Substitutions in a minibinder against GTP cyclohydrolase I

The target is GTP cyclohydrolase I from Lactobacillaceae.

Target sequence: MFDRDSNRFATFGIISQLPGEIIDSIWLIIDQNLQGVMPLTNLLRFELLNRDGKLTVRFDAEDGKTQLAVDLPFAYDPAYPNEIMAYDDGDNQTILLPTEGHQG

Starting binder sequence: GRVRHRVTSRREGNRIYVDLEVEFESDSGNTLDMESKMEFPIRPGREYTLTIVIEDNGNELFIRTEVRDKDDPSDDMRRELLFRLN

The two are predicted to dock like this:
């Protein structure tokens, strides 16, 4: 799941709420910190957290045993969504809001 | 637990590439075998420090990778990983 060679998108809800640099960082986390580190399902949930004024992205694996937290070099903004998701339908990979998961 | 790791890094143009391999067996006997390939954007002609901290807390493994511009401490790039293998 989440092969780098697939087409990658973000929903309007995501691009209206998150800078492109943060969207790019989510893909980097998937490619650099999740692939080969833990098994990935076709739906990934990320929490966006404030750690000392910096944006931190947290991912919990479905096995309940493995966690990832990545501090990003961006200031936290409470206007950012609390959670975002990445979905791989086998052809296309999309970052979306949890409220957008019913559009499919 | 037991930790084995291997790190290589190289600088090409405006990127630093870090390849981190880690094998970990927790105190409870669960295992992790990971490879993380990281890219960090950098400015040519600047000096950077690469720091990797690996902390084995028995059933947890904490890893911090940091690339920092030596002359600009506000321009650091950090990845922290926490693995809990109870």
């Amino acid at each position: 799941m989440f092969d780098r060679d697939s087409n990658r998108f973000a929903t309007f809800g995501i691009i209206s709420q998150l800078p492109g640099e943060i969207i790019d960082s989510i893909w980097l986390i998937i490619d650099q910190n999740l692939q080969g580190v833990m098994p990935l399902t076709n739906l990934l949930r990320f929490e966006l957290l404030n750690r000392d004024g910096k944006l931190t992205v947290r991912f919990d694996a479905e096995d309940g045993k493995t966690q990832l937290a990545v501090d990003l070099p961006f200031a936290y903004d409470p206007a950012y969504p609390n959670e975002i998701m990445a979905y791989d339908d086998g052809d296309n990979q999309t970052i979306l809001l949890p409220t957008e998961g019913h559009q499919g | 637990g037991r930790v084995r790791h291997r790190v290589t890094s190289r600088r090409e143009g405006n990127r630093i590439y870090v390849d981190l391999e880690v094998e970990f067996e927790s105190d409870s006997g669960n295992t992790l075998d990971m490879e993380s390939k990281m890219e960090f954007p950098i400015r040519p002609g600047r000096e950077y420090t690469l720091t990797i901290v690996i902390e084995d807390n028995g059933n947890e493994l904490f890893i911090r990778t940091e690339v920092r511009d030596k002359d600009d401490p506000s321009d650091d790039m950090r990845r922290e990983l926490l693995f809990r293998l109870n």

All structures and outcomes here are computed, and none has been confirmed by experiment.

1. The candidate with R79I and L81Y is predicted to bind far better than the starting design. Both positions lie on binder strand 6. R79 hardly reaches the target, whereas I79 rests against target V70. Y81 keeps the leucine's contact with target L68, extends to target N33 and V37, and hydrogen-bonds to the N33 backbone. Binder strand 3 also gains backbone hydrogen bonds to the target. Fuller coverage of a largely nonpolar patch probably explains the gain, though neither substitution can be credited alone. This candidate becomes the baseline, the design on which further substitutions are made.

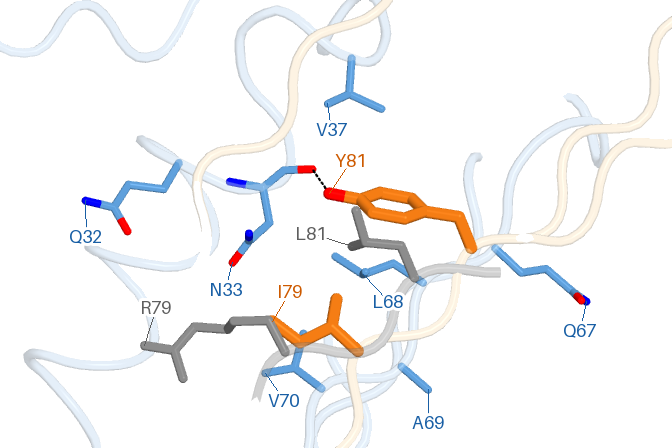
R79I and L81Y near target N33, V37, L68 and V70, with old side chains in gray, new ones in orange and target residues in blue. Dashes in these pictures mark polar contacts in a single prediction; the text goes by what most predictions agree on, which may be fewer bonds.

2. With D76Y, predicted affinity improves over the baseline. D76, on binder strand 6, meets target K54 through a backbone hydrogen bond. Y76 lies against both K54 and D71 of the target, and binder F40 and M77 settle onto target P73, although binder D75 loses its salt bridge to K54. A broad ring plausibly suits this site because it can cover the carbon stems of charged side chains. The substitution joins the baseline.

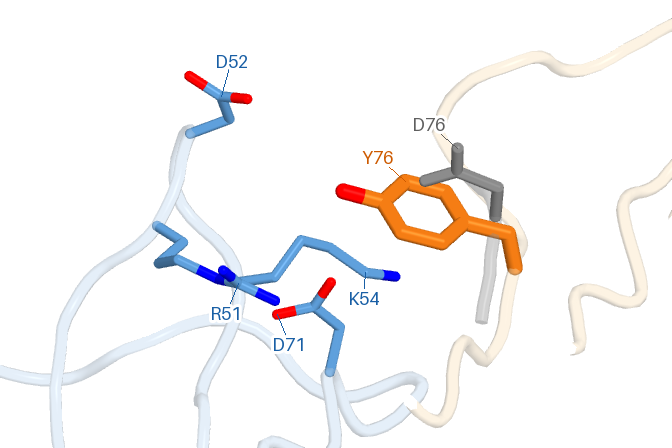
D76Y near target R51, D52, K54 and D71, with the old binder laid onto the new pose.

3. The candidate with K37Q and Y76R is expected to bind more weakly than the baseline. K37, on binder strand 3, makes backbone hydrogen bonds with Q32 and N33 of a target helix, while Q37 only grazes Q32. Binder R76 forms a salt bridge with target D71 but gives up the ring's packing, and binder F40 and P41 leave target P73. Either substitution could be responsible, and neither is kept.

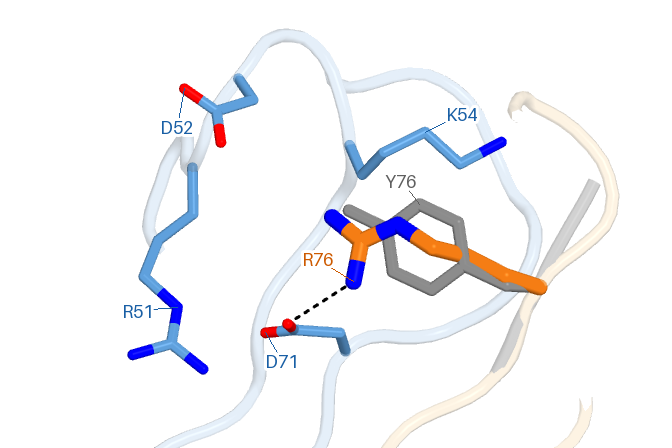
Y76R near target R51, D52, K54 and D71.

4. Upon M77L, the complex is predicted to form about as readily as with the baseline. This strand 6 side chain moves from P73 to the adjacent L72 in a target loop, while binder P41 loses touch with P73 and binder Y76 with target D71. One nonpolar contact seems to stand in for another. The baseline keeps M77.

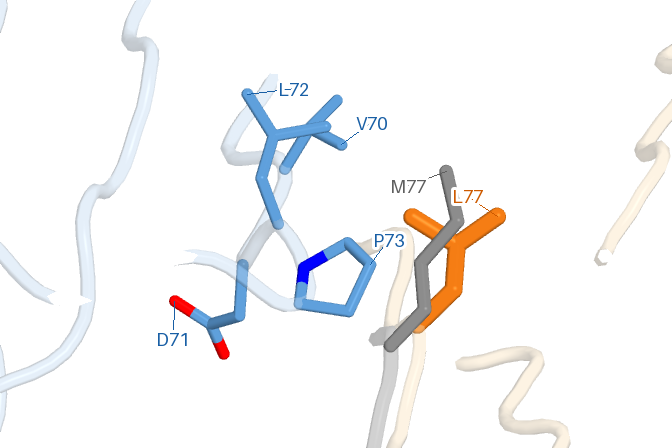
M77L near target V70, D71, L72 and P73.

5. The candidate with Y76I and L82H is modelled to associate far less readily than the baseline. Binder I76 scarcely reaches target K54, where the tyrosine covers both K54 and D71. Binder H82 preserves the backbone pairing with target Q67 but loses the leucine's packing, and strand 3 loosens from target Q32 and N33. Lost packing is a likely cause, though its division between the two sites is unknown. Both substitutions are dropped.

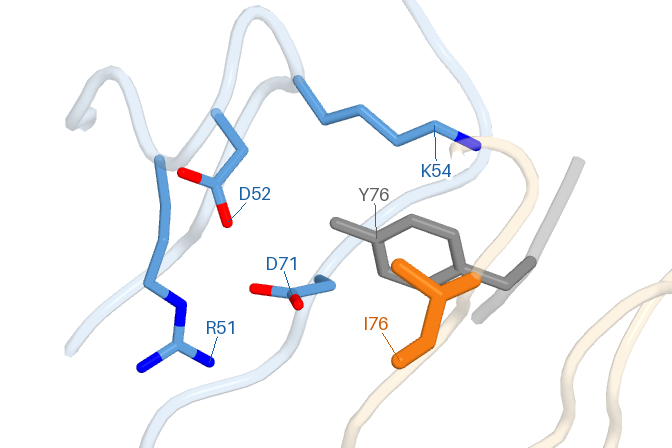
Y76I near target R51, D52, K54 and D71.

6. Together, E80H and R84G reduce predicted binding relative to the baseline. Binder H80 touches target A69 and hydrogen-bonds to target D71, but forfeits the glutamate's salt bridge with target R51. Binder G84 stays paired with the backbone of target K65, without the arginine's packing there or its hydrogen bond to target G64. The missing charge pair may matter, as may glycine's flexibility in a strand. Neither change is carried forward.

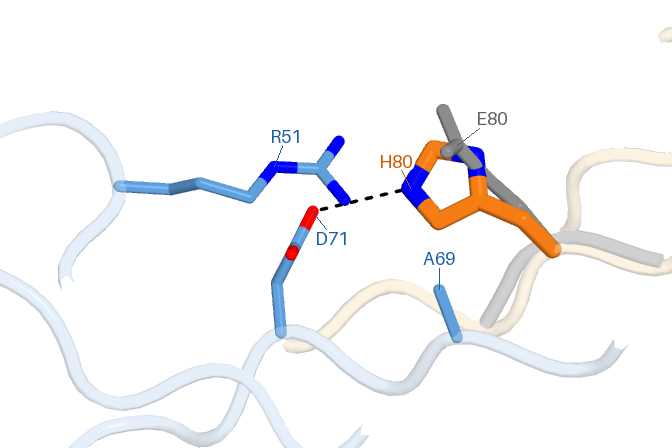
E80H near target R51, A69 and D71.

7. With F40M and Y76W, predicted affinity stays near that of the baseline. M40, on binder strand 3, lies on target P73 as the phenylalanine does. Binder W76 covers target K54 and D71 and also reaches target D52, which suggests that another aromatic ring can do the tyrosine's job. The baseline is unchanged.

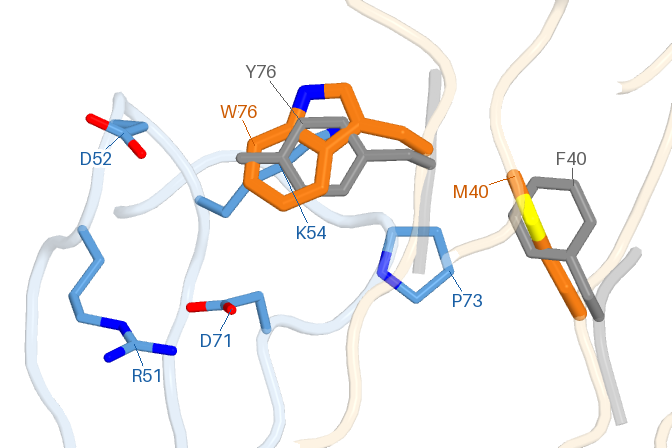
Y76W and F40M near target D52, K54, D71 and P73.

8. The L82F candidate is expected to bind on par with the baseline. Leucine and phenylalanine both lean on target Q67 and pair with its backbone. The larger side chain finds no further partner, and binder L82 stays.

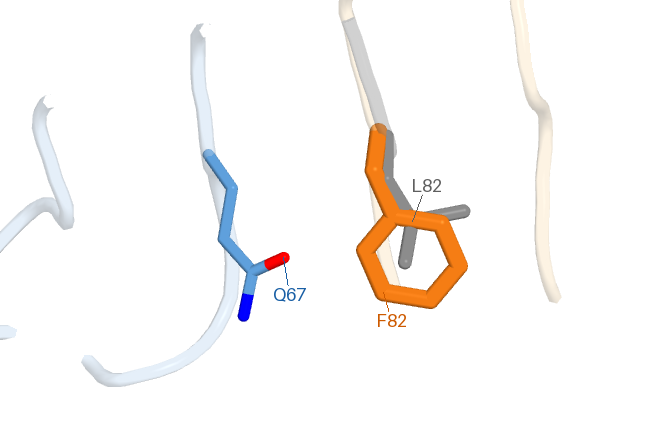
L82F beside target Q67.

9. When K37Y accompanies L82F, the modelled complex forms about as readily as with the baseline. Binder Y37 reproduces the lysine's contacts with target Q32 and N33, and binder F82 holds those with target Q67. The hydrogen bonds involve the backbone, which may explain the tolerance of different side chains. Neither is adopted.

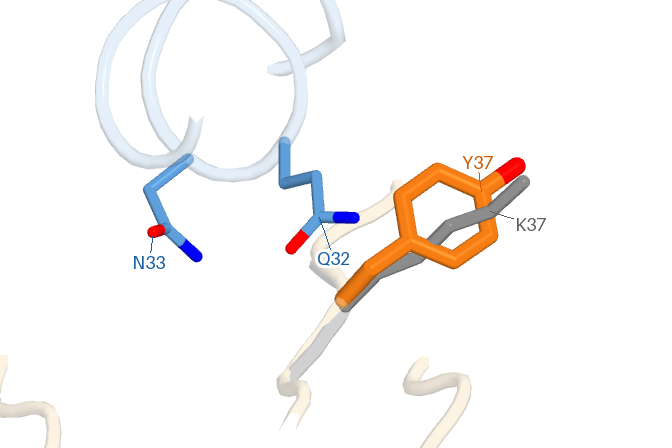
K37Y near target Q32 and N33.

10. The candidate with I16L and K37Q is predicted to associate about as readily as the baseline. Position 16, on binder strand 2, has no lasting contact with the target in either form. Binder Q37 here retains the lysine's contacts and adds a hydrogen bond to target Q32, pointing to Y76R as the likelier liability in candidate 3. The baseline stands.

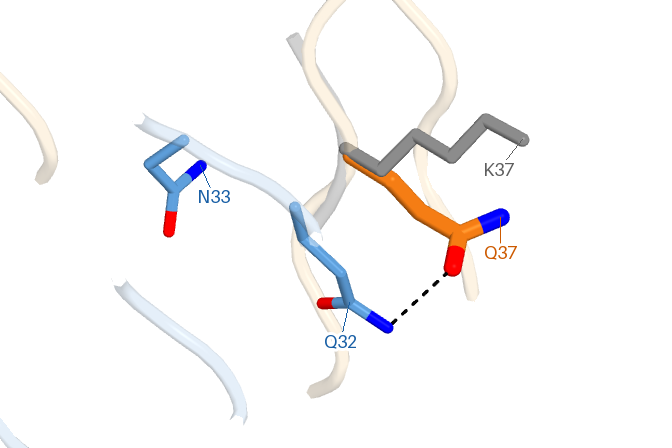
K37Q near target Q32 and N33.

11. E39S does essentially nothing to predicted binding relative to the baseline. The glutamate, on binder strand 3, touches and hydrogen-bonds to target Q32, which the shorter serine only brushes. That polar contact appears to contribute little, perhaps because water can replace it. Binder E39 is kept.

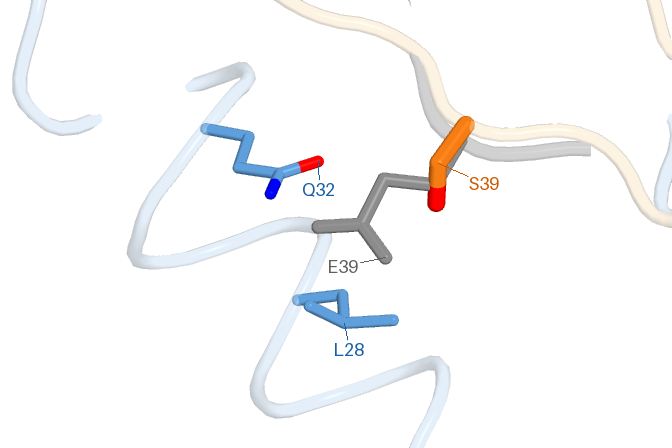
E39S near target L28 and Q32.

12. With R84D, the baseline's predicted affinity is roughly retained. Binder D84 loses the hydrogen bond to target G64 but still rests on target K65 and pairs with its backbone. Positive charge therefore seems unnecessary at this end of strand 6. The substitution is not taken up.

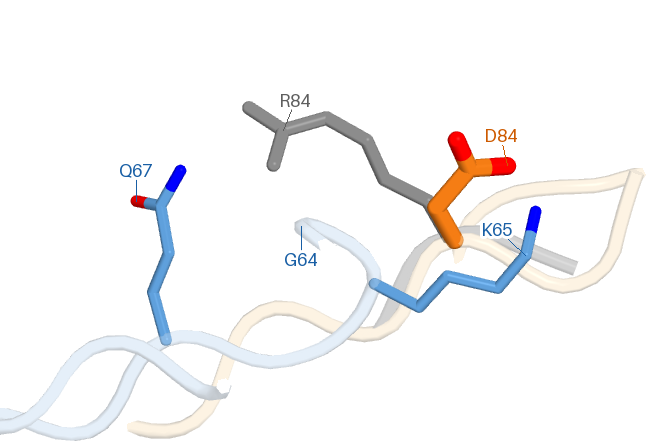
R84D near target G64, K65 and Q67.

13. The candidate with Y76R alone is expected to bind far more weakly than the baseline. A salt bridge to target D71 again replaces the ring's packing on target K54 and D71, and binder S36 and K37 lose contacts with the target helix. The charge pair apparently cannot make up for the ring, and the nearby target K54 may disfavor another cation. The contacts do not explain why candidate 3 suffers less. Binder Y76 remains.

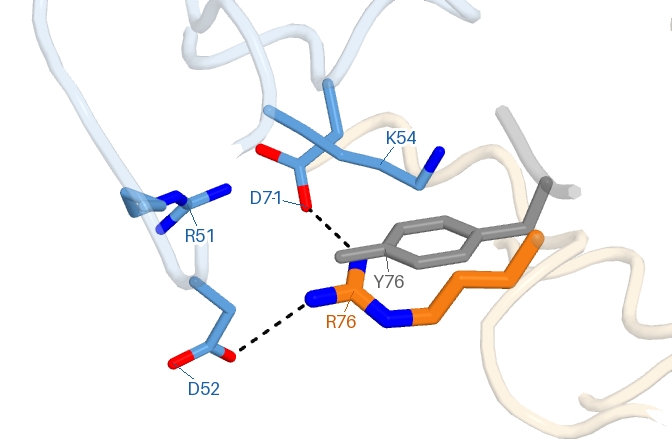
Y76R near target R51, D52, K54 and D71.

14. Upon S74T and R78P, the complex is predicted to form far less readily than with the baseline. T74, in a binder loop, loses the serine's backbone hydrogen bond with target K54, and binder Y76 also slips off K54. Binder P78 keeps backbone pairing and packing with target D71 but lacks the arginine's salt bridge. Proline may also strain strand 6, although its effect is not isolated. Both are discarded.

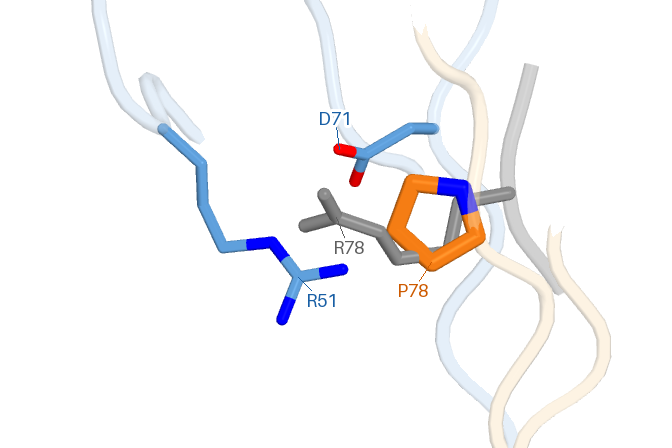
R78P near target R51 and D71.

15. The candidate with S74R and E80D is modelled to associate about as readily as the baseline. Binder R74 maintains the backbone hydrogen bond with target K54, and binder D80 still forms the salt bridge with target R51, so either acid seems adequate. Binder S36 and K37 lose the same contacts as in candidate 13, suggesting that those losses alone do not account for that decline. The baseline does not change.

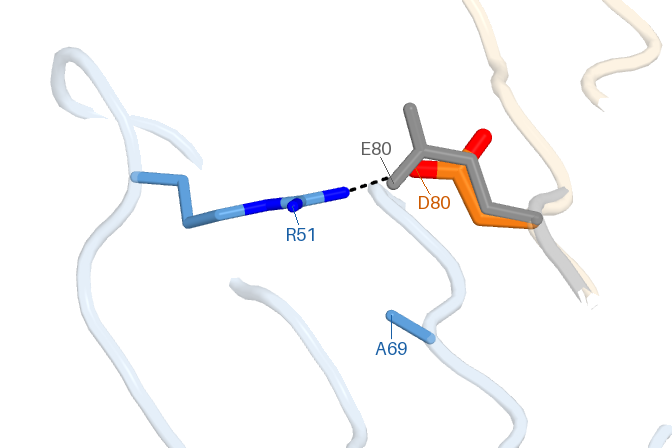
E80D near target R51 and A69.

16. Y81F leaves predicted binding essentially at the baseline level. Binder F81 sits against target N33, V37 and L68 without the tyrosine's hydrogen bond to the N33 backbone. The ring thus appears to matter more than its hydroxyl. Binder Y81 is retained.

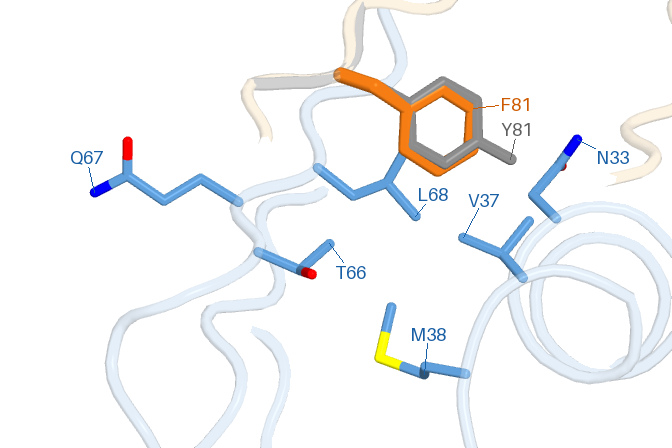
Y81F near target N33, V37, M38 and L68.

The best design overall is candidate 2, which carries D76Y, R79I and L81Y and is predicted to bind far better than the start, with a confidently modelled interface.

Final binder sequence: GRVRHRVTSRREGNRIYVDLEVEFESDSGNTLDMESKMEFPIRPGREYTLTIVIEDNGNELFIRTEVRDKDDPSDYMRIEYLFRLN

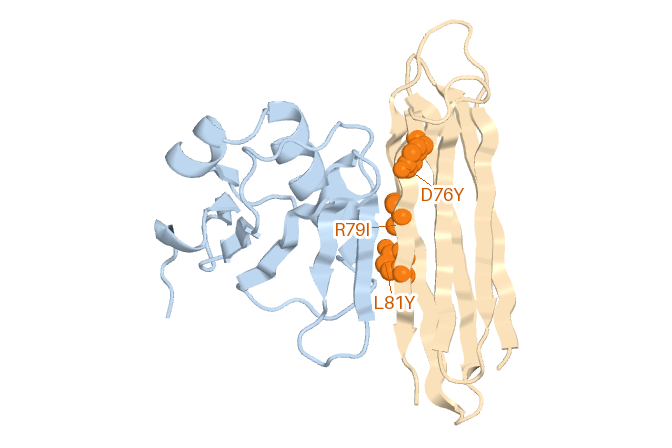
The whole final complex, with the target in pale blue, the binder in pale orange and the side chains that differ from the start as orange spheres.

The predictions favor a binder whose strand 6 pairs its backbone with target K65, Q67, A69 and D71, while strand 3 meets target Q32, N33, V37 and P73. Binder position 76 does best with an aromatic ring, tyrosine or tryptophan, over target K54 and D71. Isoleucine at binder position 79 and tyrosine or phenylalanine at 81 are favored as a pair, covering target V70, L68 and V37. Arginine at binder position 78 and an acid at 80 complement target D71 and R51 and seem worth preserving, though the evidence comes from paired substitutions.

Binder positions 37, 39, 40, 74, 77, 82 and 84 each accept at least one alternative without a clear predicted gain or loss. The clearest thing to avoid is arginine at 76, and aspartate there is also less favored than tyrosine. The predictions likewise disfavor Y76I with L82H, E80H with R84G, and S74T with R78P, all of which remove packing or a salt bridge from strand 6.